What is the target? It is a TNase-like domain-containing protein from Burkholderiales, possibly one domain of a longer chain. Such domains are named for their resemblance to staphylococcal nuclease.

Target sequence: MIEAALLCLVVGISDGDTIKVRCADQPQKVIRLAEIDAPEKAQAFGQRSKEMLSTLCFKKQAEIRPSTRDRYGRTVARVICTGTDANAAMVRSGMAWAYTRYLTDPKIQAMEIVAHRERLGLWADANPVPPWEWRKSHSKRS

What binds it? The binder is a nanobody of 114 residues, numbered sequentially along the chain shown rather than by an antibody scheme.

Starting nanobody: QVQLVETGGGLVQPGGSLRLSCTASGFIFGAIVWTWYRQAPGKQRELVAVILIFLDQTNYTDSVRGRFTISRDNTKNMVYLQMNSLKPEDTAVYYCNVFDSESWGQGTQVTVSS

Backbone model:
Amino acid sequence: MIEAALLCLVVGISDGDTIKVRCADQPQKVIRLAEIDAPEKAQAFGQRSKEMLSTLCFKKQAEIRPSTRDRYGRTVARVICTGTDANAAMVRSGMAWAYTRYLTDPKIQAMEIVAHRERLGLWADANPVPPWEWRKSHSKRS
Amino acid sequence: QVQLVETGGGLVQPGGSLRLSCTASGFIFGAIVWTWYRQAPGKQRELVAVILIFLDQTNYTDSVRGRFTISRDNTKNMVYLQMNSLKPEDTAVYYCNVFDSESWGQGTQVTVSS
Repeated sequence: MIEAALLCLVVGISDGDTIKVRCADQPQKVIRLAEIDAPEKAQAFGQRSKEMLSTLCFKKQAEIRPSTRDRYGRTVARVICTGTDANAAMVRSGMAWAYTRYLTDPKIQAMEIVAHRERLGLWADANPVPPWEWRKSHSKRS
Repeated sequence: QVQLVETGGGLVQPGGSLRLSCTASGFIFGAIVWTWYRQAPGKQRELVAVILIFLDQTNYTDSVRGRFTISRDNTKNMVYLQMNSLKPEDTAVYYCNVFDSESWGQGTQVTVSS
């Protein structure tokens, strides 16, 4: 079964949507949290986003539910850290944006709407910039 | 399997105060965001207050801002709603929820009448 869920130990947090795990006796893997996009490290809330994911997952057992691989070879997955759905938690807390290329879990999209209405996390900013737009602005010189 | 229990409601005169409590038990998937809602007869359930535990960030619907305070007990799965300067329009059944659980408690009735 190629898509079976895996139980792994979270051994690193790279940013608010990327973790490193060790699964059984396999080498460490980089996991990209599916359907969300966290602020970049230099972006507003970037460090807070990373800290939130660390609080949820670092040094904890996580259930990894892979869906695909991205063009960088990273496993894209839903991540459940000791019973907490980290992808959903990051969006519901306003620490990441809902982002999907194809199909979107309706609960994650609904959680973004609620977090926005409640002005939680990054939504406390009157004019929050999505990470994909922020990356465009910071990849060019004027 | 999340079980939510709301307590602390009652009958109070306008201008009075009540403190509601919410306890969560059972199988909980991430107690990081707690909400208080209320539902008056014939109306839809509406947000009252929210707390994000990670940042101790709170927010309130405009009609209660400055009068109600949501808070938590760091050592328990409990949150509170301190309601001051109560008005007749605050009359409702108050419900709590944790991480948008699909389970609901029975709620606690708050009645503000002169």

Where does the nanobody sit? The site combines helices, which carry the target's R48, E51, M52, R92, K107, M111 and E118 among others, with loops that include T82 to D85, M95 and R119 to G121. It therefore mixes charged side chains with greasy patches. In the starting design, CDR1 and CDR2 cover much of this surface, while CDR3 brings F99 and D100 to the target's R92.

How far can the outcomes be trusted? All structures and outcomes here are computed, not measured, so each effect on binding is a forecast from a model.

What happens when L52→N/N59→R in CDR2 is combined with D100→L in CDR3? The design is predicted to bind far more weakly, and the start remains the current lead. N52 swaps L52's contact with the target's S93 for a hydrogen bond to that residue's backbone. R59 bonds to the backbone of R119 instead of E118, and L100 gives up D100's salt bridge with R92 to touch M111. One possible cause is R59's positive charge arriving beside the target's R119, though the three substitutions cannot be separated.

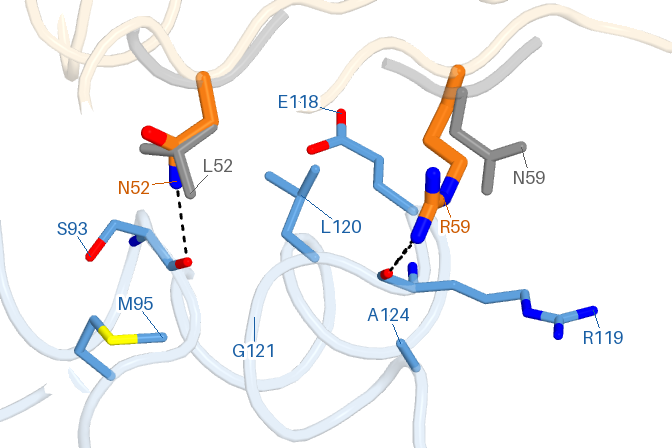
L52→N and N59→R in the binder, with the old side chains in gray, the new ones in orange and target residues including S93, E118 and R119 in blue. These views use one predicted model apiece and draw its polar contacts as dashes; only those that persist from model to model count as bonds in the text.

What if T35→L in CDR1 joins F54→Q/Q57→I in CDR2? This design underperforms in silico by a wide margin, so the lead is unchanged. F54 had rested against the target's E51, M52 and M95, and Q57 had bonded to the backbone of R119 and G121. The model cannot place the new complex reliably, so no replacement contacts can be read. A polar Q54 probably suits the methionines less well than an aromatic ring, but the trio shares the blame.

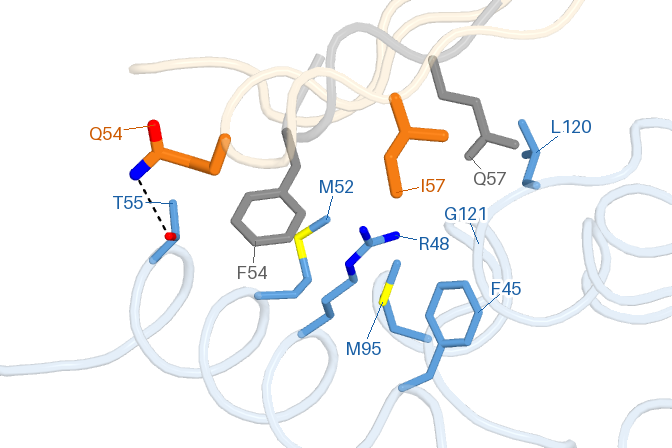
F54→Q and Q57→I in the binder, near the target's M52, M95, L120 and G121.

What does D100→Y do in CDR3? It comes out ahead in the prediction, and Y100 is carried forward. The salt bridge between D100 and the target's R92 disappears, and Y100 lies against M111 instead; I32 also loses A89. The likely reason is that a large aromatic ring suits the greasy M111 well enough to repay the lost charge pair.

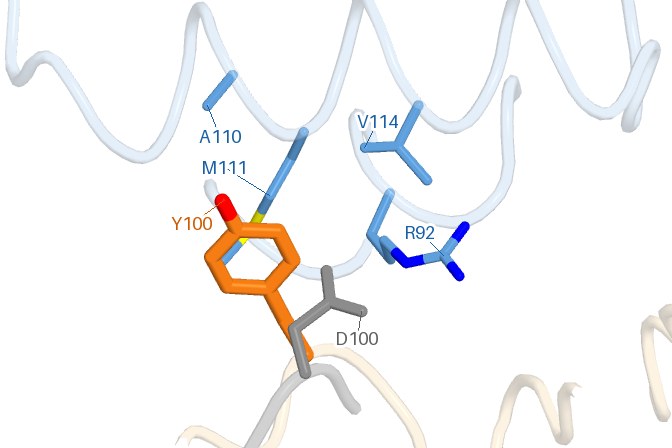
D100→Y in the binder, near the target's R92, A110, M111 and V114.

How does F54→I fare in CDR2? The design comes out behind in the prediction, and F54 stays. I54 still meets the target's M52 and adds T55 and L56, but it loses E51 and M95. I32 regains A89, without making up the difference. Isoleucine is smaller than phenylalanine, which may leave M95 poorly covered.

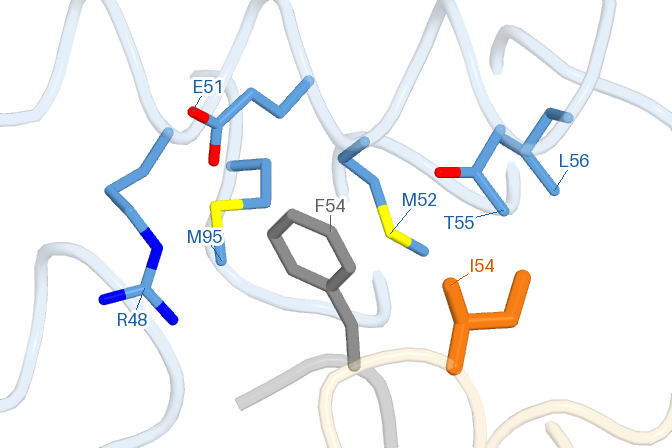
F54→I in the binder, near the target's E51, M52, T55, L56 and M95.

And F29→Y/F54→L/Y100→S, spread over all three CDRs? This trio is predicted to destabilize the complex, and the lead holds. Y29 only grazes the target's T82 and T84, L54 keeps M52 but loses E51 and M95, and S100 trades M111 for a hydrogen bond to R92. New contacts from I32 to A89 and L55 to M52 do not rescue it. Reduced greasy surface at 54 and 100 is a plausible cause, though the substitutions are not tested apart here.

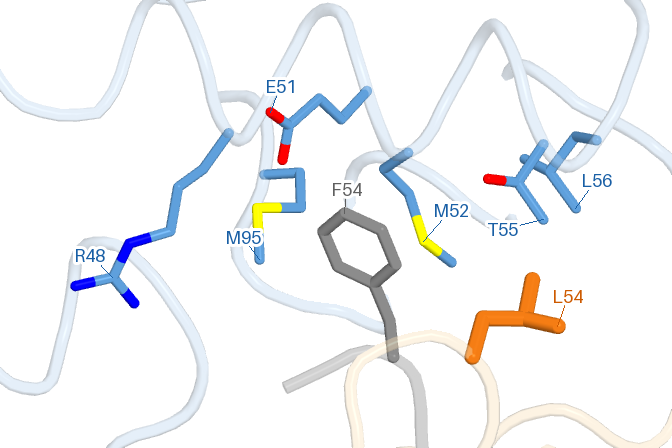
F54→L in the binder, near the target's E51, M52, T55 and M95.

Does T35→S in CDR1 matter? The design comes out level in the prediction, and the lead keeps T35. That residue had only light contact with the target's R92 and E118; S35 lightly meets E118 alone. Elsewhere, I32 gains A89, Y37 gains a hydrogen bond to E118 and Y100 gains V114, while F54 loses M95. Both side chains are small and carry a hydroxyl, which may be why the prediction hardly moves.

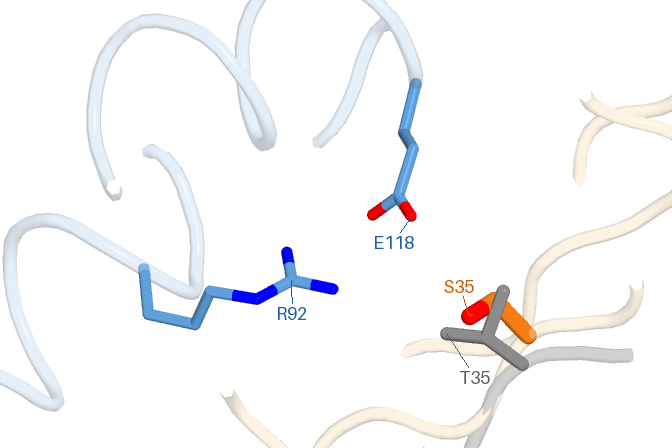
T35→S in the binder, near the target's R92 and E118.

What becomes of the complex with V50→Y in CDR2? This design is predicted to bind far more weakly, so V50 stays. V50 sits against the target's E118 and L120, whereas the model finds no dependable placement for the tyrosine version. The larger side chain probably does not fit where valine did.

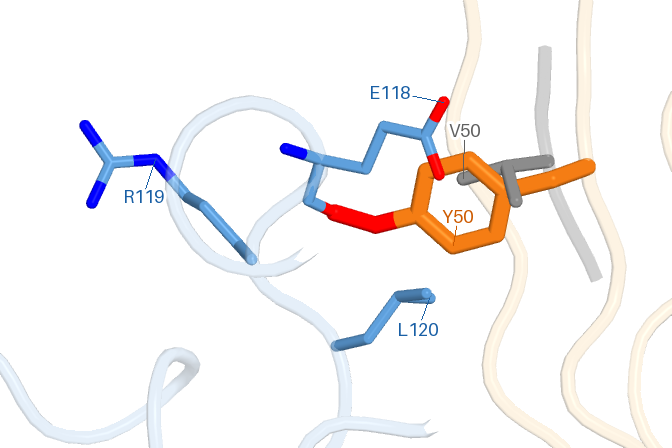
V50→Y in the binder, near the target's E118, R119 and L120.

What follows from F29→S in CDR1? In silico, the design performs about as well as the current lead, which is kept. F29 had leaned on the target's T82. S29 instead hydrogen-bonds to the backbone of T82 and to T84, and touches G83. Those polar contacts may compensate for the missing ring.

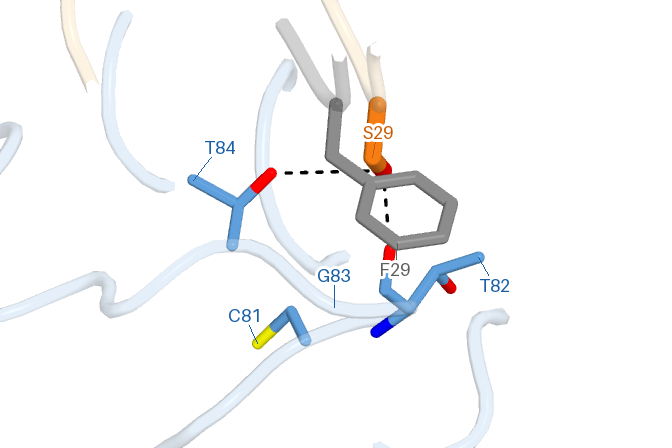
F29→S in the binder, near the target's T82, G83 and T84.

Can Q57→Y work in CDR2? It underperforms in silico, and badly; Q57 remains. The glutamine's side chain bonds to the backbone of the target's R119 and G121 and rests on L120. With Y57, the complex has no trustworthy placement. The ring's bulk is a likely obstacle.

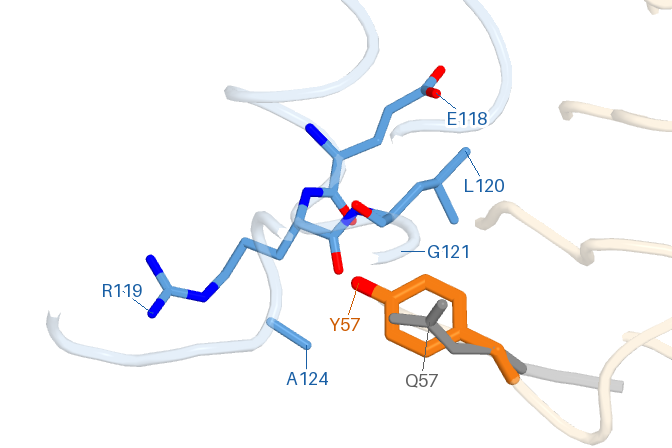
Q57→Y, with the variant laid onto the earlier design's pose, near the target's R119, L120 and G121.

What does G30→S change in CDR1? The design is predicted to bind more tightly and becomes the current lead. G30 had no lasting contact with the target in the previous lead; S30 hydrogen-bonds to T84 through both its backbone and its side chain. I28 now meets G83, while Y100 leaves M111 for T84 and the backbone of D85. Serine's hydroxyl, which glycine lacks, plausibly helps at this polar spot.

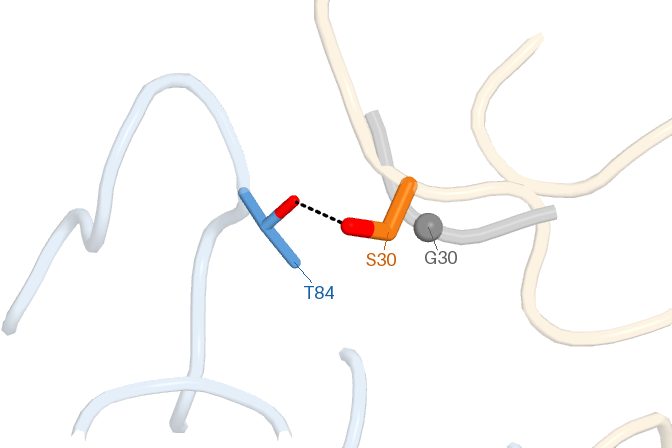
G30→S in the binder, near the target's T84.

What if I28→D in CDR1 is joined by F54→I/L55→F in CDR2? The trio outperforms the current lead in silico, and all three substitutions are carried forward. D28 only skims the target's T82 and G83. I54 keeps M52 and gains T55, while F55 covers R48, E51, M52 and M95, the very residues F54 had held. T35 also gains a hydrogen bond to R92, though F99 loses M111. Moving the aromatic ring to 55 may explain the gain, but no single substitution can claim it.

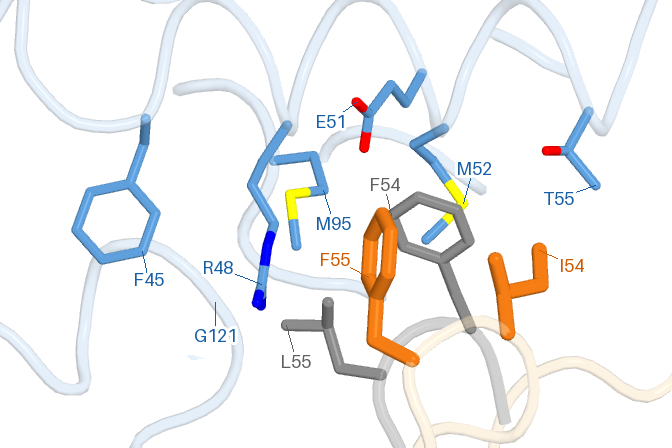
F54→I and L55→F in the binder, near the target's R48, E51, M52, T55 and M95.

How does F29→G in CDR1 combine with V50→F/I54→M in CDR2? The design is predicted to destabilize the complex severely, and the lead stands. In the lead, F29 touches the target's T84, V50 touches E118 and L120, and I54 touches M52 and T55. In the new design, no placement is reliable enough to interpret. F50's bulk is a reasonable suspect, but the other two changes could contribute.

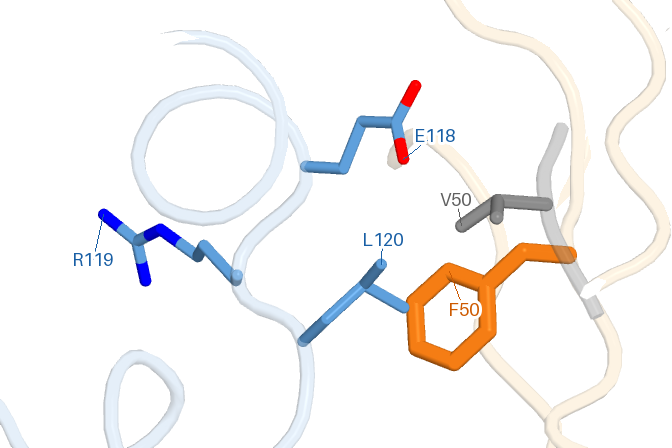
V50→F in the binder, near the target's E118, R119 and L120.

What if F29→S in CDR1 is paired with Y100→E/E102→S in CDR3? The design comes out behind in the prediction, so none of the three is kept. S29 has only slight contact with the target's T82 and T84, and E100 replaces Y100's contact with M111 by a hydrogen bond to the backbone of D85. S102 loses E102's salt bridge with K107, and S30 loses its backbone bond to T84. Serine cannot replace the charge that paired with K107, which may account for part of the drop.

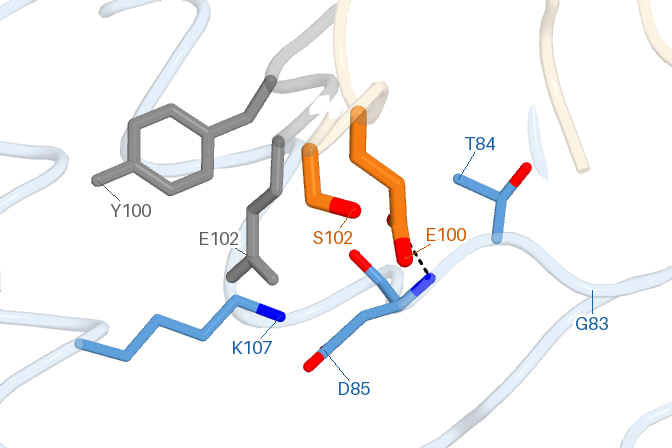
Y100→E and E102→S, with the old binder laid onto the new pose, near the target's T84, D85 and K107.

What does F99→V do in CDR3? The design is predicted to bind far more weakly, and F99 stays. F99 lies against the target's A88, A89 and R92 and makes a backbone hydrogen bond to R92; V99 merely grazes R92. T35 also loses its bond to R92, and F55 loses E51. Valine is probably too small to cover the same surface.

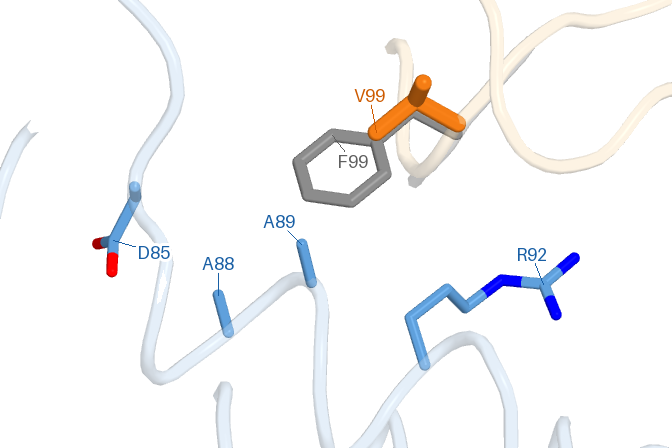
F99→V in the binder, near the target's A88, A89 and R92.

What about Q57→M in CDR2? It neither gains nor loses noticeably in the prediction, and the lead keeps Q57. M57 gives up the side-chain bonds to the backbone of the target's R119 and G121, and the contact with L120, keeping only a touch on G121. V33 gains S93. These contacts do not explain why the result is so even.

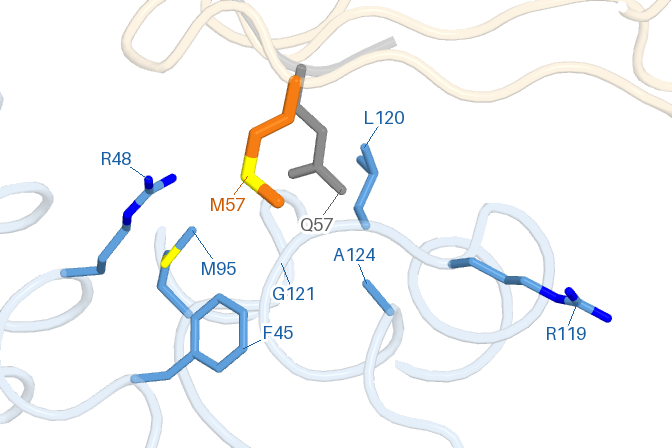
Q57→M in the binder, near the target's R119, L120 and G121.

What if I54→F/F55→N in CDR2 is combined with E102→S in CDR3? The design falls far behind in silico, leaving the lead in place. F54 still meets the target's M52 and T55, but N55 has no lasting contact where F55 covered R48, E51, M52 and M95. S102 again forfeits the salt bridge with K107, and the binder's R65 ends up near the like-charged R119. Small, polar N55 probably suits the methionines poorly, though the effects remain entangled.

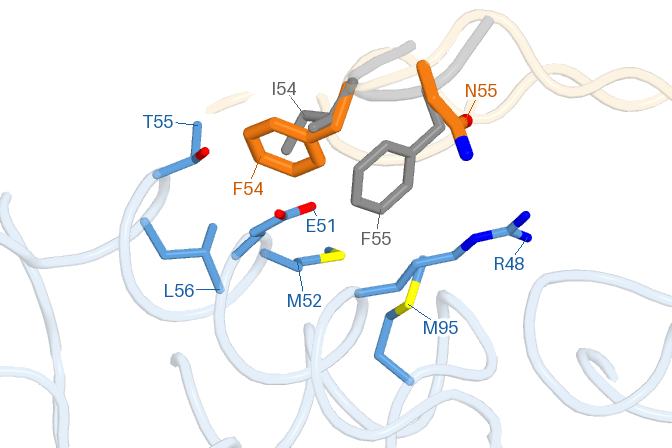
I54→F and F55→N in the binder, near the target's R48, E51, M52, T55 and M95.

And F29→V/T35→S in CDR1 with V50→T in CDR2? This design is predicted to bind far more weakly, and the lead is retained. V29 loses its hold on the target's T84, and S35 keeps its hydrogen bond to E118 but not the one to R92. T50 keeps V50's contacts with E118 and L120 and even adds a hydrogen bond to E118. F55 loses M52. The contacts do not fully explain so large a drop, and no one substitution can be blamed.

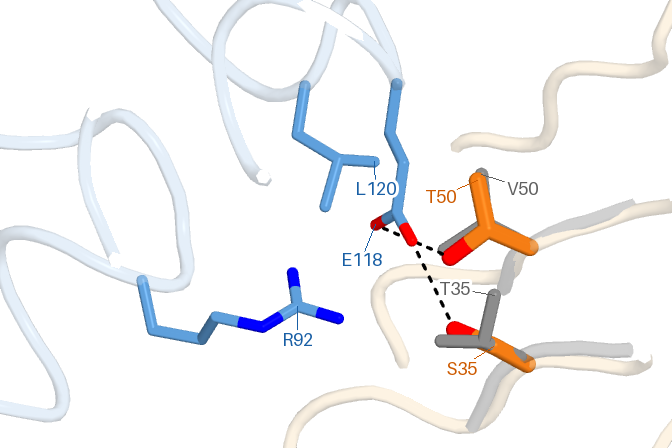
T35→S and V50→T in the binder, near the target's R92, E118 and L120.

Which design is the overall best? It is the one carrying I28→D/G30→S/F54→I/L55→F/D100→Y, predicted to bind far more tightly than the start.

Final nanobody: QVQLVETGGGLVQPGGSLRLSCTASGFDFSAIVWTWYRQAPGKQRELVAVILIIFDQTNYTDSVRGRFTISRDNTKNMVYLQMNSLKPEDTAVYYCNVFYSESWGQGTQVTVSS

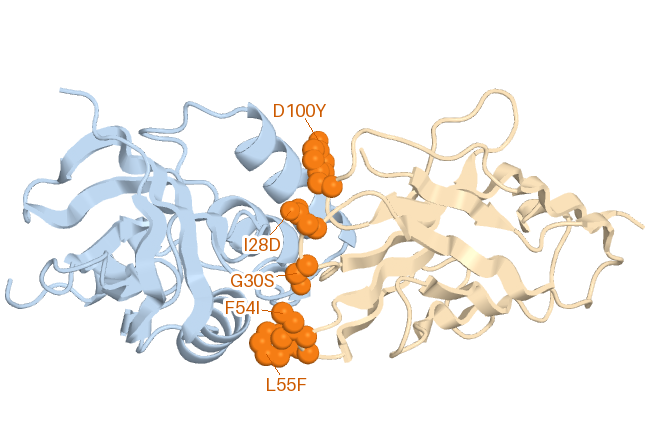
The whole final complex, with the target in pale blue, the binder in pale orange and the side chains that differ from the start as orange spheres.

What, then, does this target want from a binder? The predictions favor a large aromatic at 99, against the target's A88, A89 and R92; shrinking it to valine is costly. They favor tyrosine over aspartate at 100, where it can reach M111, and serine over glycine at 30, beside T84. In CDR2, they favor an aromatic ring over R48, E51, M52 and M95, supplied by F54 at first and by F55 in the final design. Polar replacements at either position appear only in losing combinations.

What should be avoided? At 50, the predictions favor keeping the compact, greasy valine: tyrosine fails on its own, while phenylalanine and threonine were tried only in losing combinations. At 57, glutamine and methionine come out level, but tyrosine does badly. Position 35 tolerates serine in the one test that isolates it, as does 29, at least in an earlier lead. Keeping E102 opposite K107 and N59 near E118 looks prudent, but their replacements were tried only alongside other changes, so that advice is tentative, as is any credit to D28.